# Designing a nanobody against a DUF4440 domain protein

How can one binder satisfy both greasy side chains, which favor burial, and charged ones, which need partners when water is displaced? This site on the DUF4440 domain-containing protein of Candidatus Koribacter versatilis mixes both kinds across helices, strands and loops. Every structure and binding verdict here comes from computation, not experiment.

Target sequence: MSSVEDEIRRVEERLRIAQLHCDPKVLDQLLDERMLLLSDGQPYFAKARIMEMYAPHAGPHLKSIHWRDSKIINFGTAAIVICRGEYISDQFNISLEFMRFWLHKGGQWKLIAGTISQPTTD

Starting nanobody: QVQLQESGGGLVQPGGSLRLSCIASGRISSPDAMGWFRQVPGKERTFVSGINGSDGGTYYVNSVKGRFTISRDRAKNTVYLQMNSLKPEDTAVYYCAADSIRQYETYWGQGTQVTVSS

Residues are numbered sequentially along each chain, not by an antibody scheme. The nanobody meets the target through its three binding loops, CDR1 to CDR3, and part of its framework. Each trial makes replacements in the template, the best nanobody so far, and is compared with it.

## Trial 1: Asp32Leu

Q: What happens when leucine replaces Asp32 in CDR1?

A: Predicted binding is much weaker, and the template stays. The aspartate rests against the target's Ile94 and hydrogen-bonds to its Gln118, whereas the variant cannot be placed with confidence. Leucine is similar in size but nonpolar, so it may fit poorly beside the glutamine's amide.

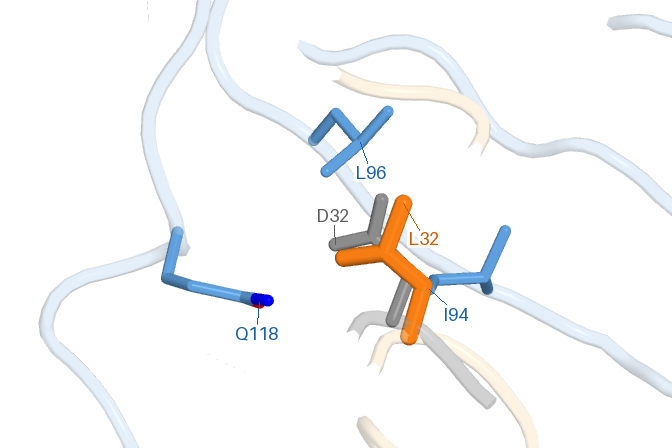
Asp32Leu near Ile94, Leu96 and Gln118, with the old side chain gray, the new one orange and target residues blue. In every panel, a dashed line is a polar contact in that particular model; only those that persist from model to model count as bonds in the text.

## Trial 2: Arg102Leu

Q: How does leucine fare in place of Arg102 in CDR3?

A: It is predicted to destabilize the complex severely and is dropped. The arginine forms a salt bridge with the target's Asp40 and lies against Ile116 and Gln118, while its backbone hydrogen-bonds to Ser39 and Tyr44. No reliable pose emerges with leucine, plausibly because it cannot pair with the acid.

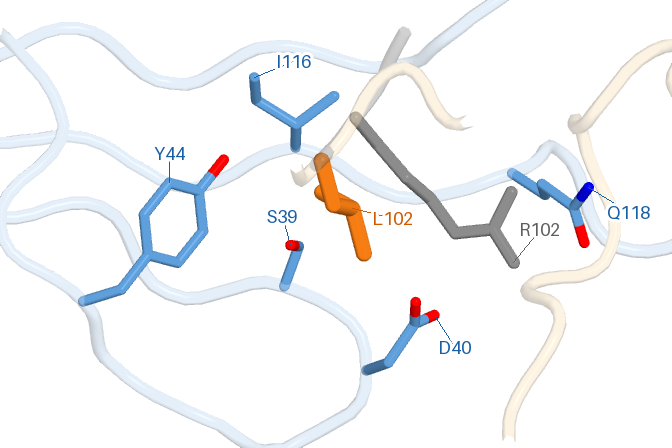
Arg102Leu overlaid on the template's pose, with target Ser39, Asp40, Tyr44, Ile116 and Gln118.

## Trial 3: Arg102Lys

Q: And with lysine at position 102?

A: This variant is expected to be a far weaker binder, so arginine stays. The pose is again uncertain, although the positive charge is preserved. Arginine's longer reach and flat guanidinium group probably let it pair with the target's Asp40 while packing on neighboring residues, in a way lysine cannot copy.

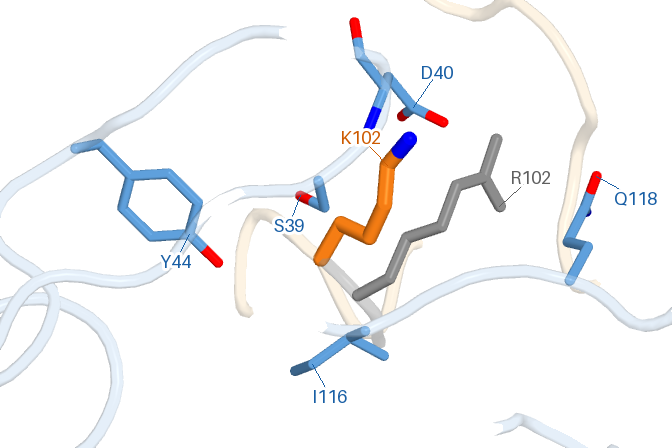
Arg102Lys overlaid on the template's pose, with target Ser39, Asp40, Tyr44, Ile116 and Gln118.

## Trial 4: Gly56Asp

Q: What follows from changing Gly56 in CDR2 to aspartate?

A: Predicted binding is improved, and this becomes the template. Neither residue makes lasting contact with the target. Elsewhere, the binder's Ala33 gains packing on the target's Phe92, and the binder's Gln103 loses a hydrogen bond to Ser39. These shifts do not clearly explain the gain.

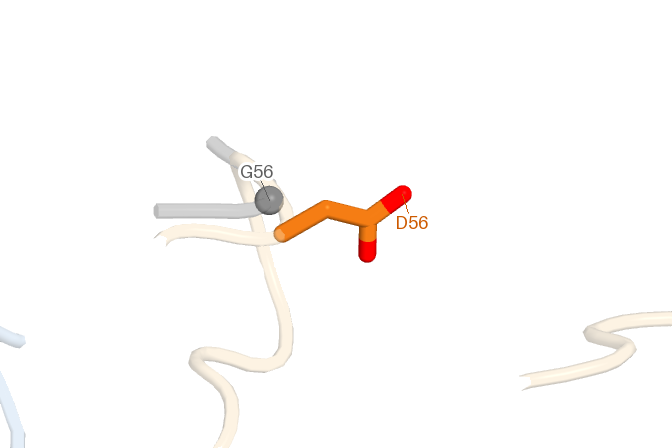
Gly56Asp, with no target residue close enough to draw.

## Trial 5: Ile101Met

Q: What does methionine do in place of Ile101 in CDR3?

A: It is predicted to stabilize the complex and is carried forward. Isoleucine packs against the target's Tyr87, Phe92, Ile94 and Leu96. Methionine keeps Tyr87 and Ile94, gives up the others and reaches Met53 on a helix. A side chain without a branch next to the backbone may settle more easily into this hydrophobic patch.

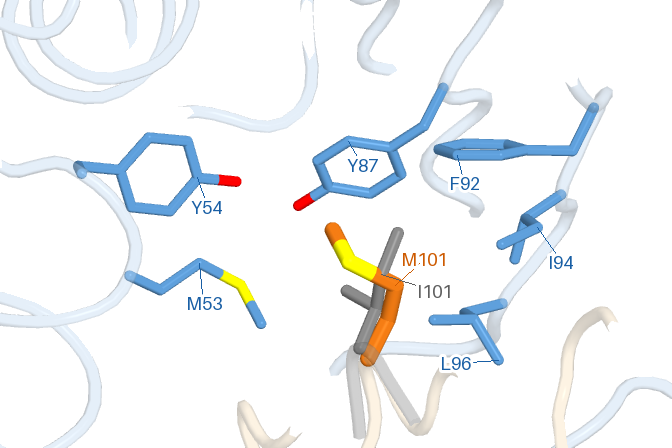
Ile101Met among target Met53, Tyr54, Tyr87, Phe92, Ile94 and Leu96.

## Trial 6: Arg102Ile and Tyr104Gln

Q: What is the effect of making these two CDR3 replacements together?

A: Predicted binding is greatly reduced, and neither is kept. In the template, Arg102 pairs with the target's Asp40, while Tyr104 nestles among Leu37, Arg49, Ile50, Met53, Tyr54 and Ile116. The variant has no trustworthy pose. Losing either the charge or the ring could be responsible, and this trial cannot separate them.

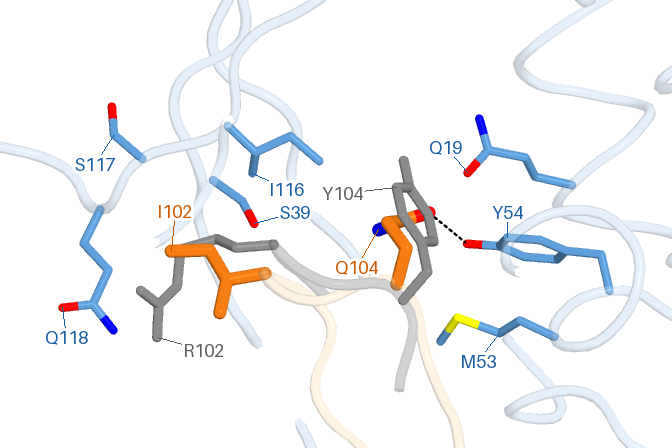
Arg102Ile and Tyr104Gln with target Gln19, Ser39, Met53, Tyr54, Ile116, Ser117 and Gln118.

## Trial 7: Met101Leu

Q: How does leucine compare with methionine at position 101?

A: Predicted binding is essentially unchanged, so the template keeps methionine. Leucine retains the contacts with the target's Met53, Tyr87 and Ile94 and adds Leu96. The patch seems to accept either hydrophobic side chain, and an extra contact need not bring a gain.

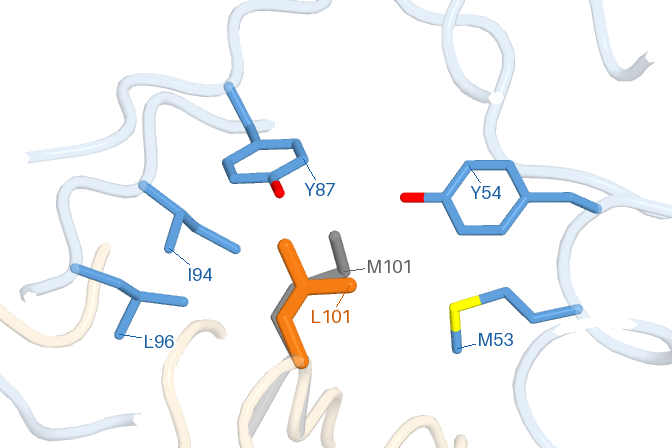
Met101Leu among target Met53, Tyr54, Tyr87, Ile94 and Leu96.

## Trial 8: Asn52Asp

Q: What happens when Asn52 in CDR2 becomes aspartate?

A: A much weaker binder is expected, and asparagine stays. It lies against the target's Asn93 and hydrogen-bonds to that residue's backbone, while the variant's position is unresolved. Aspartate has nearly the same shape, which suggests that the trouble is its negative charge or its inability to donate a side-chain hydrogen bond.

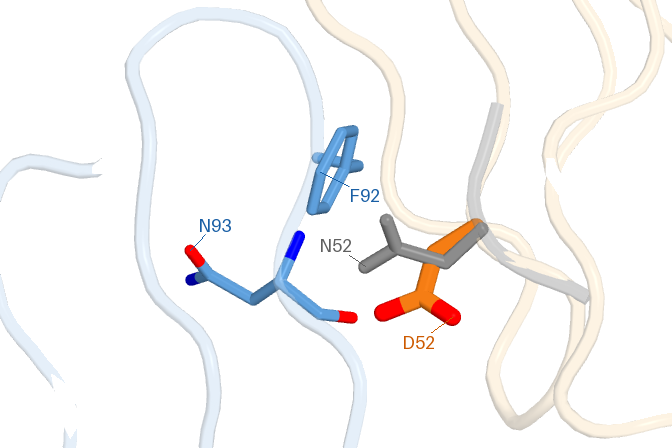
Asn52Asp overlaid on the template's pose, with target Phe92 and Asn93.

## Trial 9: Tyr104Ala

Q: How does the design respond to alanine at position 104 in CDR3?

A: Predicted binding is far weaker, so the replacement is discarded. Tyrosine fills a largely hydrophobic space between the target's helix residues Arg49, Ile50, Met53 and Tyr54 and its strand residues Leu37 and Ile116. Alanine yields no dependable pose, probably because a methyl group leaves that space empty. Unlike trial 6, this isolates the tyrosine's importance.

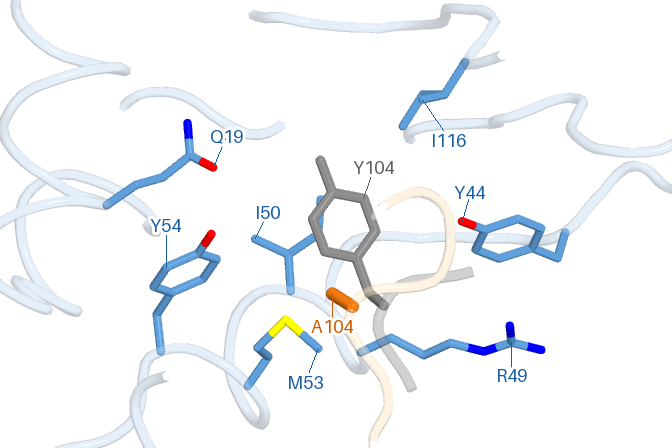
Tyr104Ala overlaid on the template's pose, with target Gln19, Tyr44, Arg49, Ile50, Met53, Tyr54 and Ile116.

## Trial 10: Met101Leu and Gln103Phe

Q: What results from leucine at 101 together with phenylalanine at 103 in CDR3?

A: The pair is predicted to stabilize the complex, and both enter the template. Leu101 adds the target's Leu96 as before. Gln103 hydrogen-bonds to the target's Asp40, Arg49 and Ser39 backbone. Phenylalanine instead packs against Ser39, Asp40, Gln42 and Tyr44, keeping only its own backbone's bond to Arg49. Elsewhere, the binder's Phe37 meets Gln91, and its Arg102 gains packing on Asp40 while leaving Ser117.

Because Met101Leu alone is neutral, phenylalanine is the likely source of the gain. Covering this surface with a ring may be worth more than hydrogen bonds that compete with water.

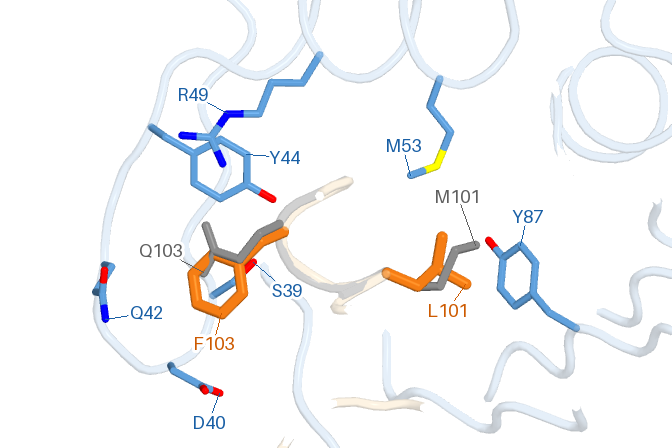
Met101Leu and Gln103Phe with target Ser39, Asp40, Gln42, Tyr44, Arg49, Met53 and Tyr87.

## Trial 11: Leu101Pro

Q: What does proline do at position 101?

A: It is predicted to destabilize the complex badly, and leucine remains. Leucine touches the target's Met53, Tyr87, Ile94 and Leu96, but the proline variant finds no convincing placement. Proline reaches less far and constrains the backbone, which may disturb the adjacent Arg102.

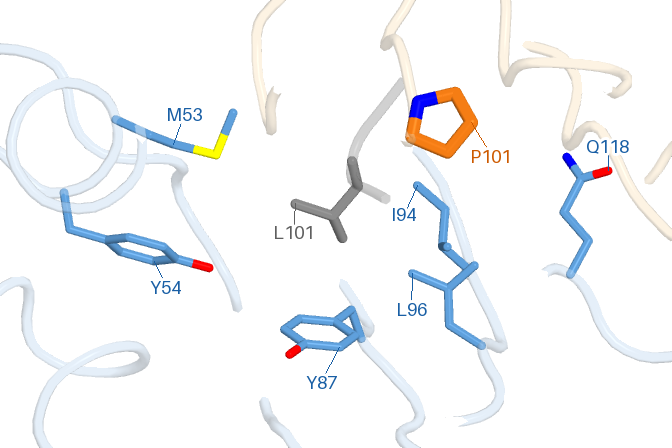
Leu101Pro overlaid on the template's pose, with target Met53, Tyr54, Tyr87, Ile94, Leu96 and Gln118.

## Trial 12: Asp32Gly and Gly50Ser

Q: How do glycine at 32 in CDR1 and serine at 50 in CDR2 fare together?

A: Predicted binding is reduced, and neither is adopted. Gly32 only grazes the target's Ile94 and lacks aspartate's hydrogen bond to Gln118. Ser50 bonds to the backbone of the target's Gln91, which glycine merely brushes, but the binder's Phe37 loses its packing there. Either replacement could account for the decline.

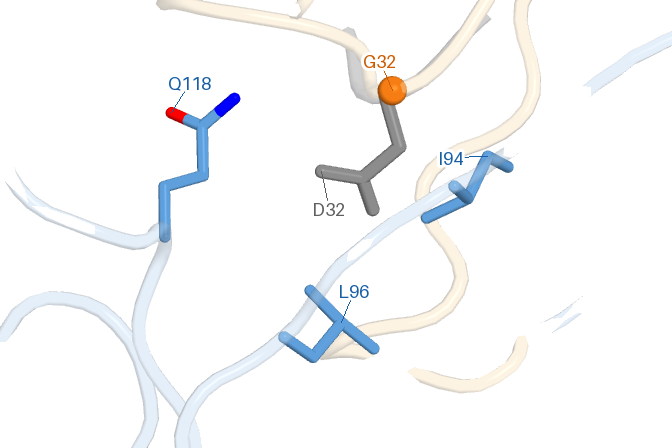
Asp32Gly with target Ile94, Leu96 and Gln118.

## Trial 13: Asp99Leu

Q: What happens when leucine replaces Asp99 in CDR3?

A: The variant is expected to be a stronger binder and becomes the template. Aspartate scarcely meets the target's Phe92, whereas leucine packs against both Phe92 and Ile94. The binder's Leu101 loses contact with Met53. Exchanging a charge for a hydrocarbon beside two nonpolar residues plausibly outweighs that loss.

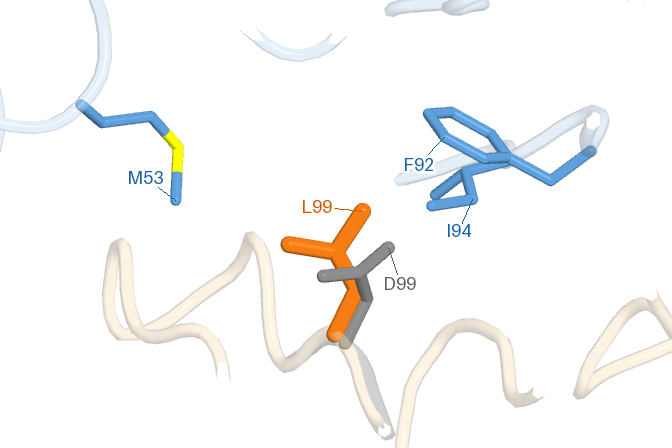
Asp99Leu with target Met53, Phe92 and Ile94.

## Trial 14: Thr106Tyr

Q: What is the effect of tyrosine in place of Thr106 in CDR3?

A: Predicted binding is about the same, so threonine stays. It only skims the target's Met53, while tyrosine lies against Met53 and Pro60. The added packing may be too peripheral to matter.

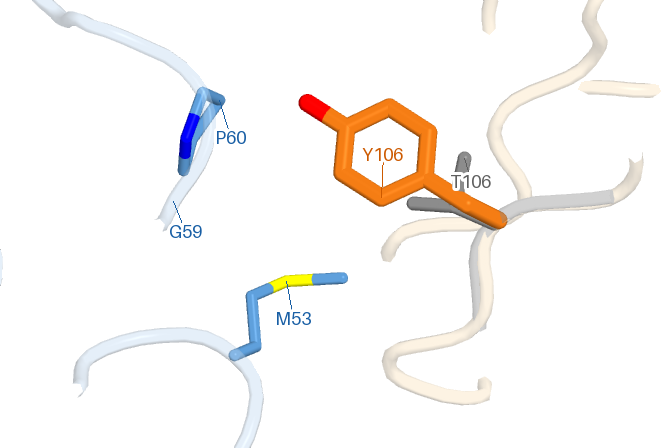
Thr106Tyr with target Met53, Gly59 and Pro60.

## Trial 15: Pro31Ile

Q: How does isoleucine fare in place of Pro31 in CDR1?

A: Predicted binding is effectively unchanged, and proline is retained. It brushes the target's Gln118, whereas isoleucine makes no persistent contact. The binder's Ser30 and Asp32 lose their hydrogen bonds to Gln118, its Leu99 leaves Ile94, and its Arg102 gains Ser117. Those bonds thus appear dispensable, so losing one probably does not fully explain the earlier results at position 32.

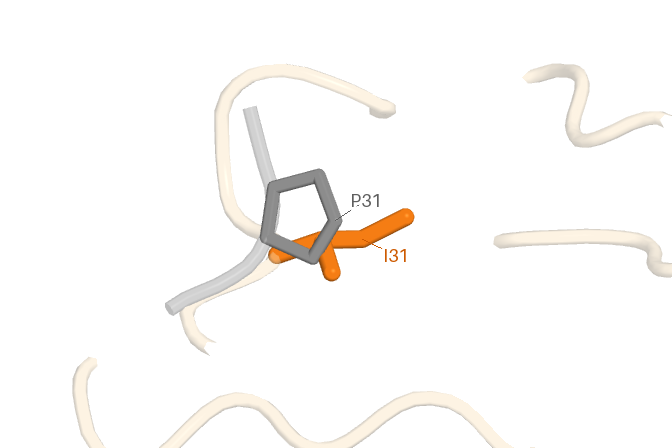
Pro31Ile, with no target residue close enough to draw.

## Trial 16: Tyr59His

Q: What follows from changing Tyr59 in CDR2 to histidine?

A: Predicted binding holds level, and the template keeps tyrosine. Both rings pack against the target's Asp90, Gln91 and Phe92, but histidine lacks the hydrogen bond to Asn93. Covering this loop seems to matter more than that bond.

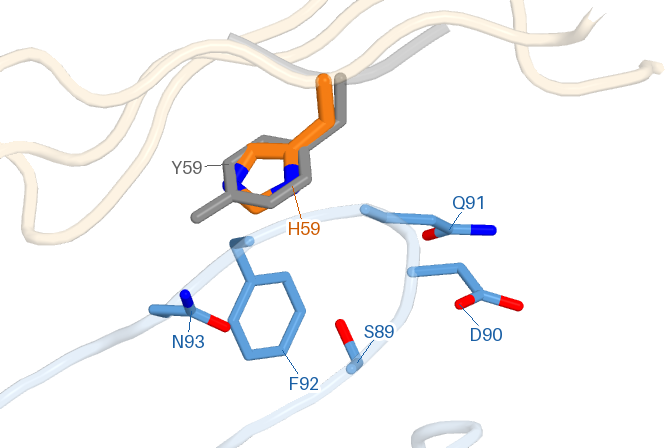
Tyr59His with target Ser89, Asp90, Gln91, Phe92 and Asn93.

## The resulting design

The best design comes from trial 13 and differs from the start by Gly56Asp, Asp99Leu, Ile101Leu and Gln103Phe. Its interface is modelled with confidence, and its predicted binding is far stronger than the starting nanobody's.

Final nanobody: QVQLQESGGGLVQPGGSLRLSCIASGRISSPDAMGWFRQVPGKERTFVSGINGSDDGTYYVNSVKGRFTISRDRAKNTVYLQMNSLKPEDTAVYYCAALSLRFYETYWGQGTQVTVSS

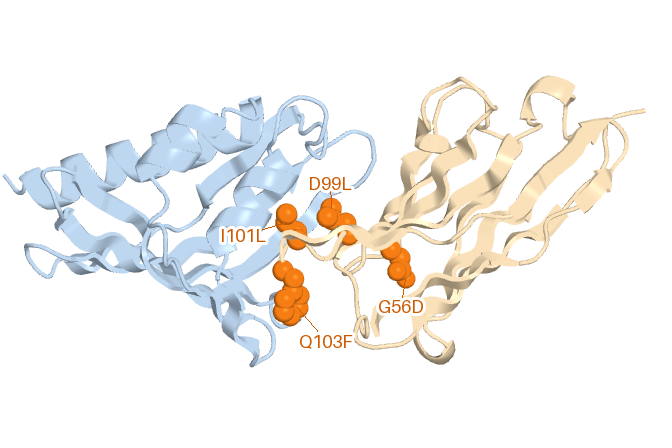
The whole final complex, with the target pale blue, the binder pale orange and side chains that differ from the start as orange spheres.

## What this target wants

The predictions favor an interface centered on CDR3. They call for arginine at binder position 102 to pair with the target's Asp40, and tyrosine at 104 to fill the space between helix and strands. Around these, they favor leucine at 99 against the target's Phe92 and Ile94, leucine or methionine at 101 against Tyr87 and Ile94, and probably phenylalanine at 103 over Ser39, Asp40 and Tyr44.

Outside CDR3, they favor the binder's Asn52 against the target's Asn93 backbone, and aspartate at 32 and 56, though for less clear reasons. Tyrosine and histidine serve about equally at 59, and the replacements tried at 31 and 106 make little difference.

The predictions argue against replacing Arg102, even with lysine, and against alanine at 104, proline at 101, aspartate at 52 or leucine at 32.